# Shaping a minibinder against asparagine synthetase B

The starting design is a 75-residue helical minibinder that sits against a largely hydrophobic helix of its target, asparagine synthetase B from Bacteroidota.

Target sequence: MKTKALLLLMLVTFIGYGQKSPAETAEGTVDGVHITIDYGSPRVNGRTIYGNLVPYGKIWRAGANKNTTIKFDKEVSIEGKKIPAGKYGFFIIPNENGSWTAIFNKKNDGWGAYDYKESDDALRLDVEAHNTDENKEELMFKVTEDAIKFAWADKYLKLKLK

Starting design: SKEMDRLVMNFAKYMFSFAIQAKEKGVDMEQVAETIAMHLGEALKGKGSIEDLSYDQIKKFLDNLTKALDKLLAQ

Folding the sequences together gives this model.
């Protein structure tokens, strides 16, 4: 009877069917800098991730739902390069050669890679992607005493802050 | 209105075709859900309900959503 209501019902059904990634927060302090990481945590669910769901050579939001954000309450050095205090959108470009790009982007409120622009990058880092010993079913960030760690499926990264 | 009914019917046909193609291509259905939620949220910004949207606003919303969903199929 109500055509707009039917449209809304159809859209909500697709939304409910697809959403499975909980929102997570990781936080910690390194050398007095408080770090907060907000992200969606997708599951592998029997899929091939790198080279399939997450193509090599293309920008990736490193999460699900809203973009992953990393906030620093003071200036910090990451892999020897300084970045000002602030909240950044975090992205990854996976690479088959094992040298991945980690990106801190000044635009921090987007969805996926839709609004990503390289001109908004505050910092780009080349970091080594390591193989995990076992499948990491849940995408996870961790702030350790000296690093930000990322792991999902068969790869992990370590961004050294010291 | 009859115009609104046709607009929604045509989009429903698109969504059925999209769902088949998305399954065949292995499109991440969570990414589909996020895309729909984002566009729906933007369209309803400042509104009390979908009933507050005009034909032109719904058409613009569906056109934009279709473009975004087509990009997911092209990945």
């Amino acid at each position: 009877m109500k055509t707009k209501a039917l449209l809304l019902l159809m859209l909500v059904t697709f939304i409910g069917y697809g959403q499975k990634s909980p929102a997570e927060t990781a936080e910690g302090t390194v050398d007095g800098v408080h770090i907060t990481i907000d992200y969606g945590s997708p599951r592998v669910n029997g899929r091939t991730i790198y080279g399939n769901l997450v193509p090599y050579g293309k920008i990736w939001r490193a999460g699900a739902n809203k973009n992953t954000t990393i906030k620093f309450d003071k200036e910090v050095s990451i892999e020897g390069k300084k970045i000002p205090a602030g909240k950044y959108g975090f992205f990854i470009i996976p690479n088959e050669n094992g040298s991945w790009t980690a990106i801190f982007n000044k635009k921090n409120d987007g969805w996926g890679a839709y609004d990503y622009k390289e001109s908004d990058d505050a910092l780009r880092l080349d970091v080594e992607a390591h193989n995990t010993d076992e499948n990491k079913e849940e995408l996870m960030f961790k702030v350790t005493e000296d690093a930000i760690k990322f792991a999902w499926a068969d790869k992990y990264l370590k961004l050294k802050l010291k | 209105s009859k115009e609104m009914d046709r607009l929604v019917m045509n989009f429903a046909k698109y969504m059925f075709s999209f769902a088949i193609q998305a399954k065949e291509k292995g499109v991440d259905m969570e990414q589909v859900a996020e895309t729909i939620a984002m566009h729906l949220g933007e369209a309803l910004k400042g509104k009390g309900s979908i009933e507050d949207l005009s034909y032109d606003q719904i058409k613009k919303f569906l056109d934009n959503l279709t473009k975004a969903l087509d990009k997911l199929l092209a990945q």

Binder V8, F11 and M15 (helix 1), A33 and I36 (helix 2), I50 (a loop) and F61 (helix 3) gather around target L7, M10, L11, F14 and I15. Helix 2 also reaches target loops bearing S21, R61, W111 and Y114.

All structures and binding changes here are computed, not measured in the laboratory. Each design alters the running best and is compared with it.

## 1. V8Q, M38Q, L53D

With V8Q, M38Q and L53D, predicted affinity is far lower. Binder V8 had rested against target T3 and L7, M38 against target W111 and Y114, and L53 had a backbone hydrogen bond to target K4. Lost hydrophobic character may matter, but the variant cannot be placed reliably.

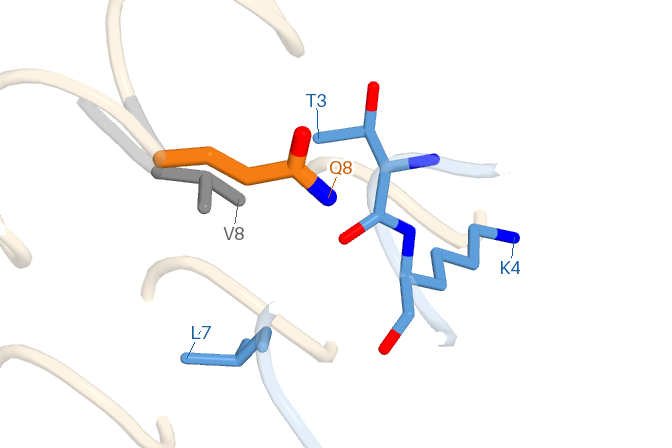
V8Q overlaid on the earlier pose near target T3, K4 and L7, with the old side chain gray, the new orange and target residues blue. The close-ups each come from a single predicted structure, whose polar contacts are dashed; the discussion ignores those that don't recur across predictions.

## 2. D5L, F11L

D5L and F11L weaken the modelled interaction. Helix 1 gives up the carboxylate that hydrogen-bonded to target T3 and the ring that covered target L7, M10 and L11. Leucine may fill that space less well, though the new pose is uncertain.

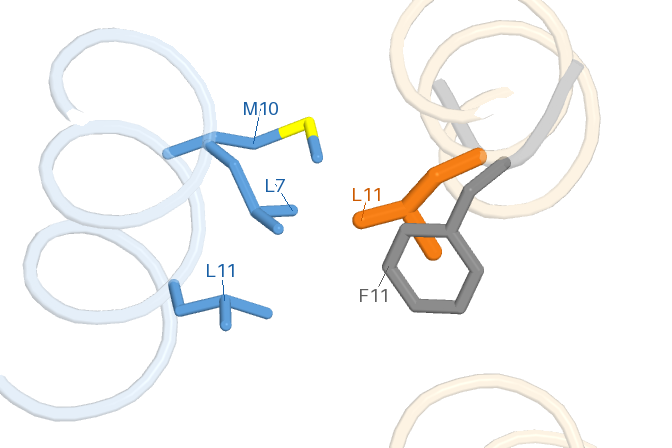
F11L overlaid on the earlier pose, with target L7, M10 and L11.

## 3. A37L, F61Y

The pair A37L and F61Y is computed to be unfavorable. Binder A37 had touched target I15, and F61 target L11. A branched side chain could crowd the first site, or a hydroxyl could be buried at the second; no dependable pose distinguishes these possibilities.

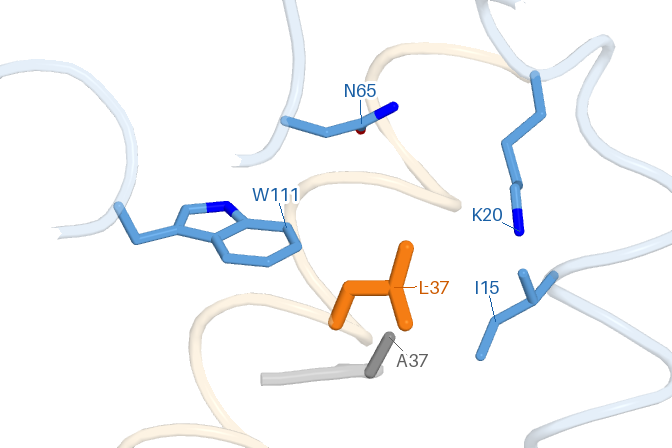
A37L with target I15, K20, N65 and W111.

## 4. T35I, A37K, G41E

T35I, A37K and G41E leave predicted affinity about the same and are not kept. Binder K37 meets target I15 as alanine did, suggesting room for a long, flexible chain. Positions 35 and 41 make no consistent contact before or after.

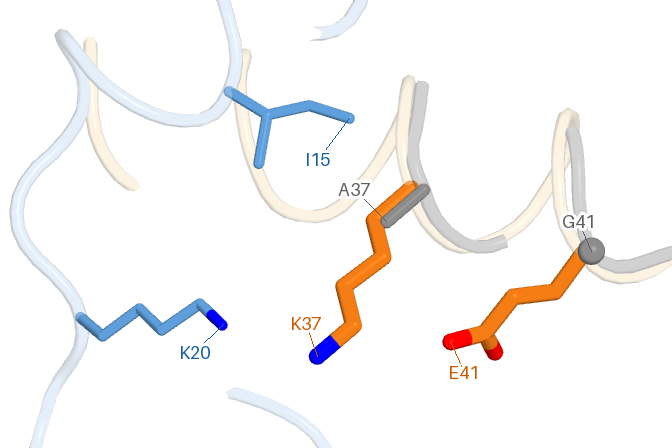
A37K and G41E with target I15 and K20.

## 5. E34D, G41H

Together, E34D and G41H are predicted to boost binding. On helix 2, the shorter D34 keeps the salt bridge to target R61 and trades a hydrogen bond to the target's N65 backbone for hydrogen bonding to W111. Where glycine offered no side chain, H41 lies against target G110 and W111 and bonds to the D109 backbone. Either replacement could supply the gain, and both enter the running best.

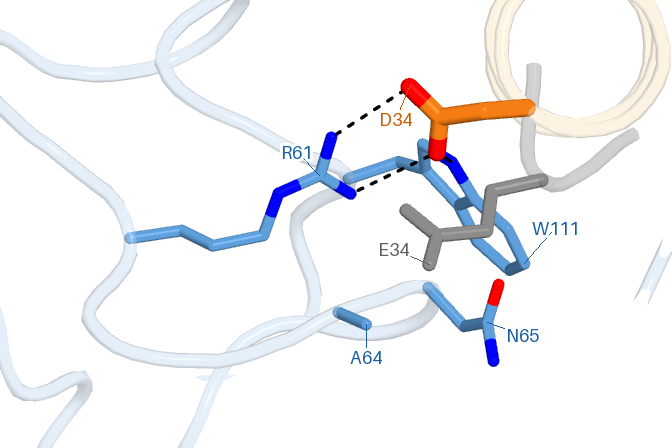
E34D with target R61, A64, N65 and W111.

## 6. A37E, K45E

Predicted affinity is lower with A37E and K45E. Binder E37 keeps target I15 and hydrogen-bonds to Q19, but leaves W111. Loop position 45 loses its salt bridge to target D115, and binder H41 also parts from W111. Added negative charge may suit this aromatic, acidic target loop poorly.

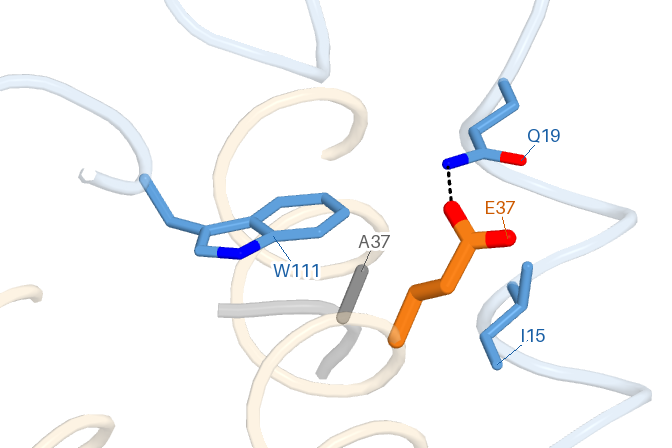
A37E with target I15, Q19 and W111.

## 7. A33G, D34E

The modelled interaction gets weaker with A33G and D34E. Binder A33 had nestled against target I15 and G18, whereas glycine only grazes F14 and I15. Binder E34 still pairs with target R61 but lacks the hydrogen bonding to W111, perhaps because its extra methylene misplaces the carboxylate.

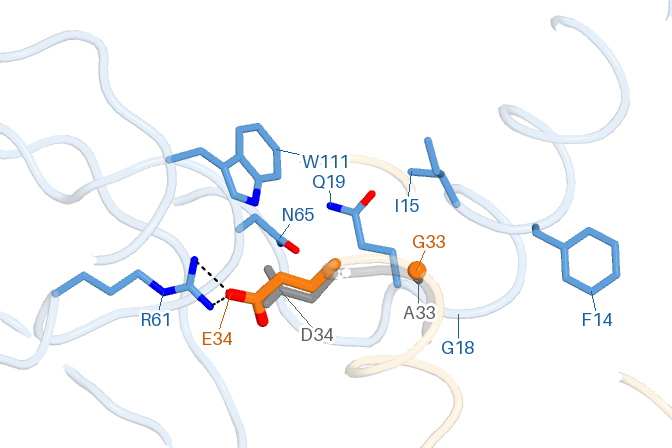
D34E and A33G with target F14, I15, G18, R61 and W111.

## 8. I50R, L53V

I50R and L53V are predicted to diminish binding sharply. In the binder's loop, I50 had covered target K4, L7 and L8; arginine finds no lasting partner, and neighboring E51 lets go of K4. Binder V53 preserves the backbone bond to K4, so the likelier cause is a positive charge beside the target's lysine and leucines.

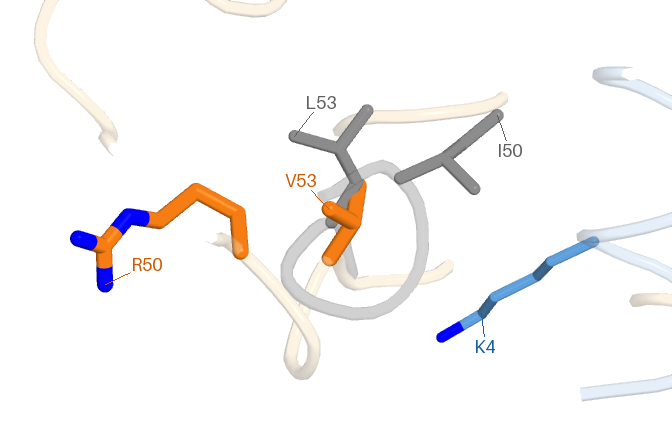
I50R and L53V near target K4, with the old binder overlaid on the new pose.

## 9. M15Q, D34N

M15Q with D34N is computed to be strongly unfavorable. Binder Q15 keeps target F14 but loses M10. Binder N34 has nearly the shape of aspartate without its charge: the salt bridge to target R61 disappears, leaving faint contact with N65 and W111. Both losses plausibly contribute.

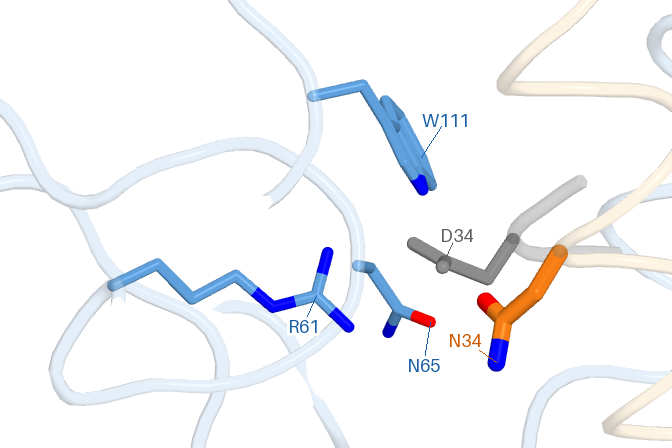
D34N with target R61, N65 and W111.

## 10. A37M, E42K

Predicted affinity is higher with A37M and E42K. Binder M37 touches target I15 and W111, as alanine did, and may fill the space between them better. Binder K42 stays against target Y114 while removing a negative charge near target D115, which probably relieves repulsion. Both replacements are carried forward.

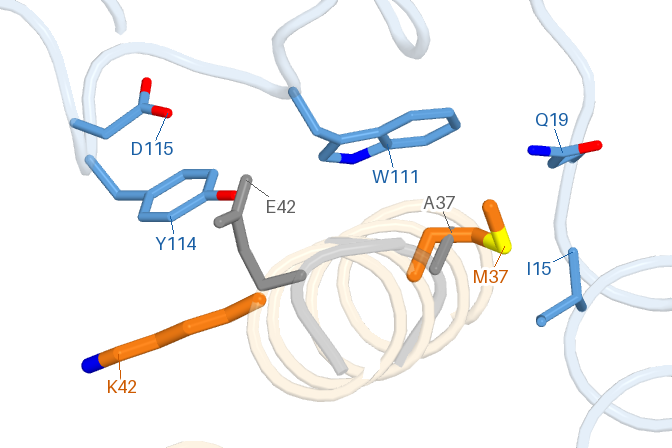
A37M and E42K with target I15, W111, Y114 and D115.

## 11. A33G, D34E

Applied to the new running best, A33G and D34E make the modelled interaction much weaker. Again G33 only skims the target helix, and E34 keeps target R61 without bonding to W111. This time binder H41 also loses target D109 and G110, which may explain the larger penalty.

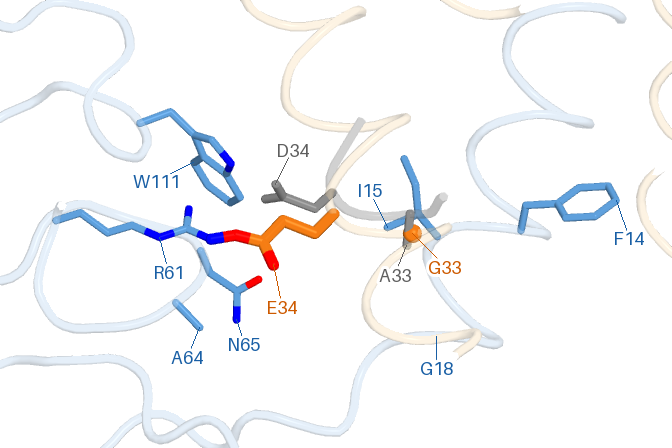
D34E and A33G with target I15, G18, R61 and W111.

## 12. A33R, I36F

A33R and I36F give far lower predicted affinity. Binder A33 had fitted against target I15 and G18, and I36 against target L11, F14 and I15. Larger side chains probably overcrowd this closely fitted face of helix 2, but there is no trustworthy pose to confirm it.

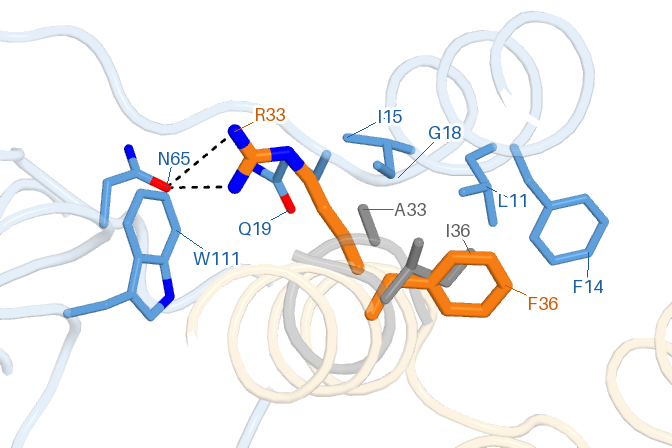
A33R and I36F with target L11, F14, I15 and G18.

## 13. M37E, H41Q, K42E

The combination M37E, H41Q and K42E is predicted to diminish binding greatly. Binder E37 again exchanges target W111 for a hydrogen bond to Q19. Binder Q41 loses histidine's hold on target D109, G110, W111 and Y114, and E42 also leaves Y114. As in design 6, extra acid accompanies a retreat from this target loop.

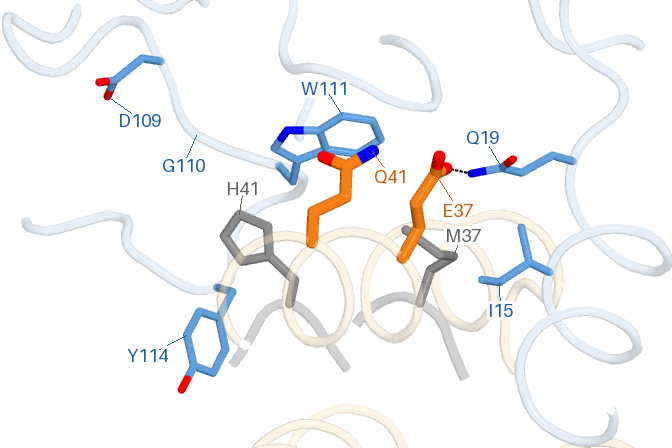
M37E and H41Q with target I15, Q19, D109, G110, W111 and Y114.

## 14. F11H, E30K

With F11H and E30K, the modelled interaction gets far weaker. The more polar H11 only brushes target L7, M10 and L11. Binder K30 loses glutamate's hydrogen bonds to target K20 and S21, as might be expected when an acceptor becomes a donor. Binder D34 also separates from target R61 and W111, suggesting wider disruption.

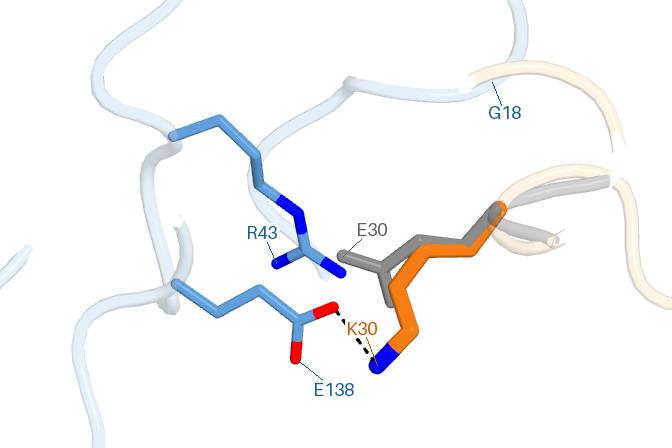
E30K with target G18, R43 and E138, with the old binder overlaid on the new pose.

## 15. K2P, M38Q, E51M

K2P, M38Q and E51M are computed to be favorable, and all join the running best. In the binder's loop, M51 retains the contacts with target K4 and adds A5. Binder Q38 keeps target Y114 but gives up W111, while position 2 remains without a regular partner. Methionine's added nonpolar contact is a plausible source of the gain, though it is not isolated. M38Q also appeared in design 1, so a group's outcome need not describe each member.

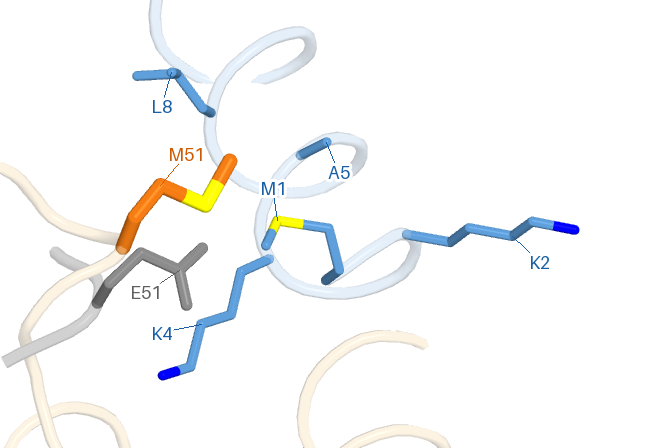
E51M with target M1, K2, K4, A5 and L8.

## 16. D34K, I58K

Predicted affinity is much lower with D34K and I58K. Binder D34 had paired with target R61, and I58 on helix 3 had leaned on target K4. Each new lysine would face a positive charge, so repulsion is a reasonable inference, although the pose is unresolved.

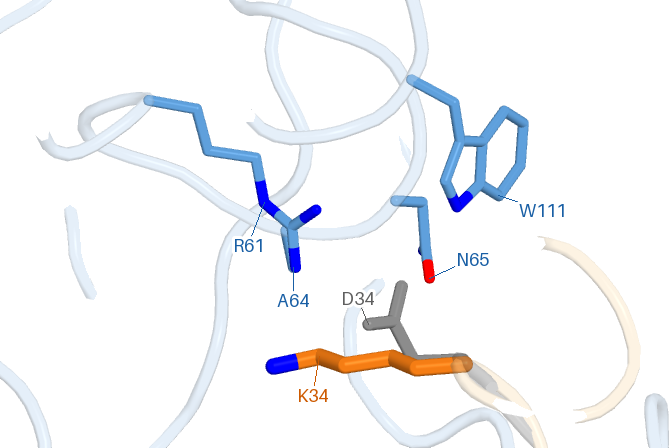
D34K with target R61, A64, N65 and W111.

## 17. M15E, E30F

M15E and E30F weaken the modelled interaction severely. The first puts a charge where methionine met target M10 and F14; the second removes the carboxylate that hydrogen-bonded to target S21. Both look chemically mismatched, but the new contacts cannot be assigned with confidence.

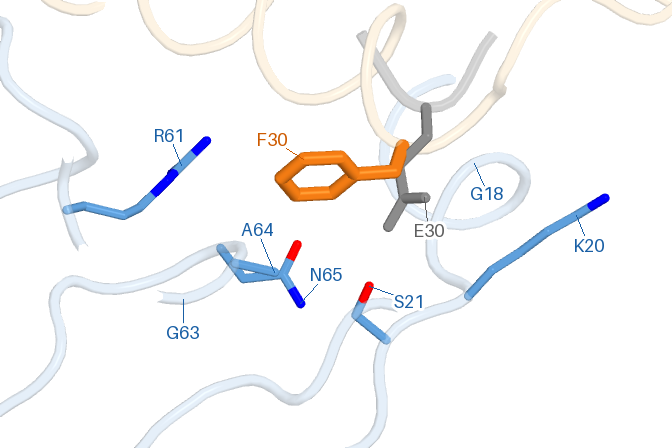
E30F with target G18, K20, S21 and R61.

## The resulting design and what the target wants

The overall best is design 15, which carries K2P, E34D, A37M, M38Q, G41H, E42K and E51M. Its predicted affinity is far higher than the starting design's, and its interface is modelled with confidence.

Final sequence: SPEMDRLVMNFAKYMFSFAIQAKEKGVDMEQVADTIMQHLHKALKGKGSIMDLSYDQIKKFLDNLTKALDKLLAQ

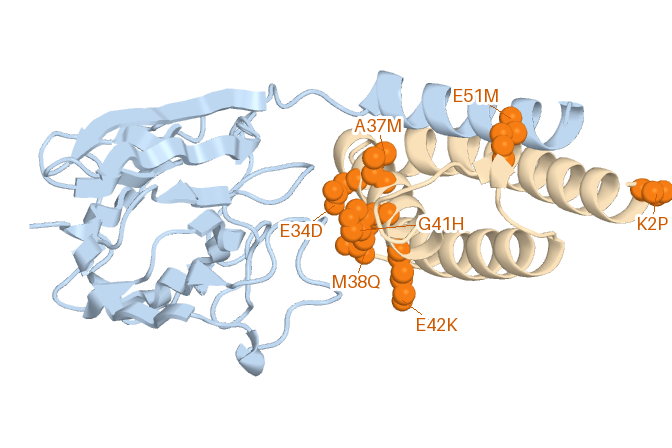
The whole final complex, with the target pale blue, the binder pale orange and side chains that differ from the start as orange spheres.

Because replacements came in groups, preferences at single positions are inferences. Along the target helix, the predictions favor a nonpolar binder surface built from V8, F11, M15, I36, I50, M51 and F61, with a small alanine at 33.

At the target loops, they favor glutamate at binder position 30 to bond with S21, and aspartate at 34 to engage both R61 and W111. They also favor methionine at 37 between target I15 and W111, histidine at 41 against the target's D109 to Y114 loop, and lysine over glutamate at 42 and 45.

The predictions argue against polar or charged groups at binder positions 11, 15 and 50, glycine at 33, added bulk at 33 and 36, loss of the acids at 30 and 34, and glutamate at 37.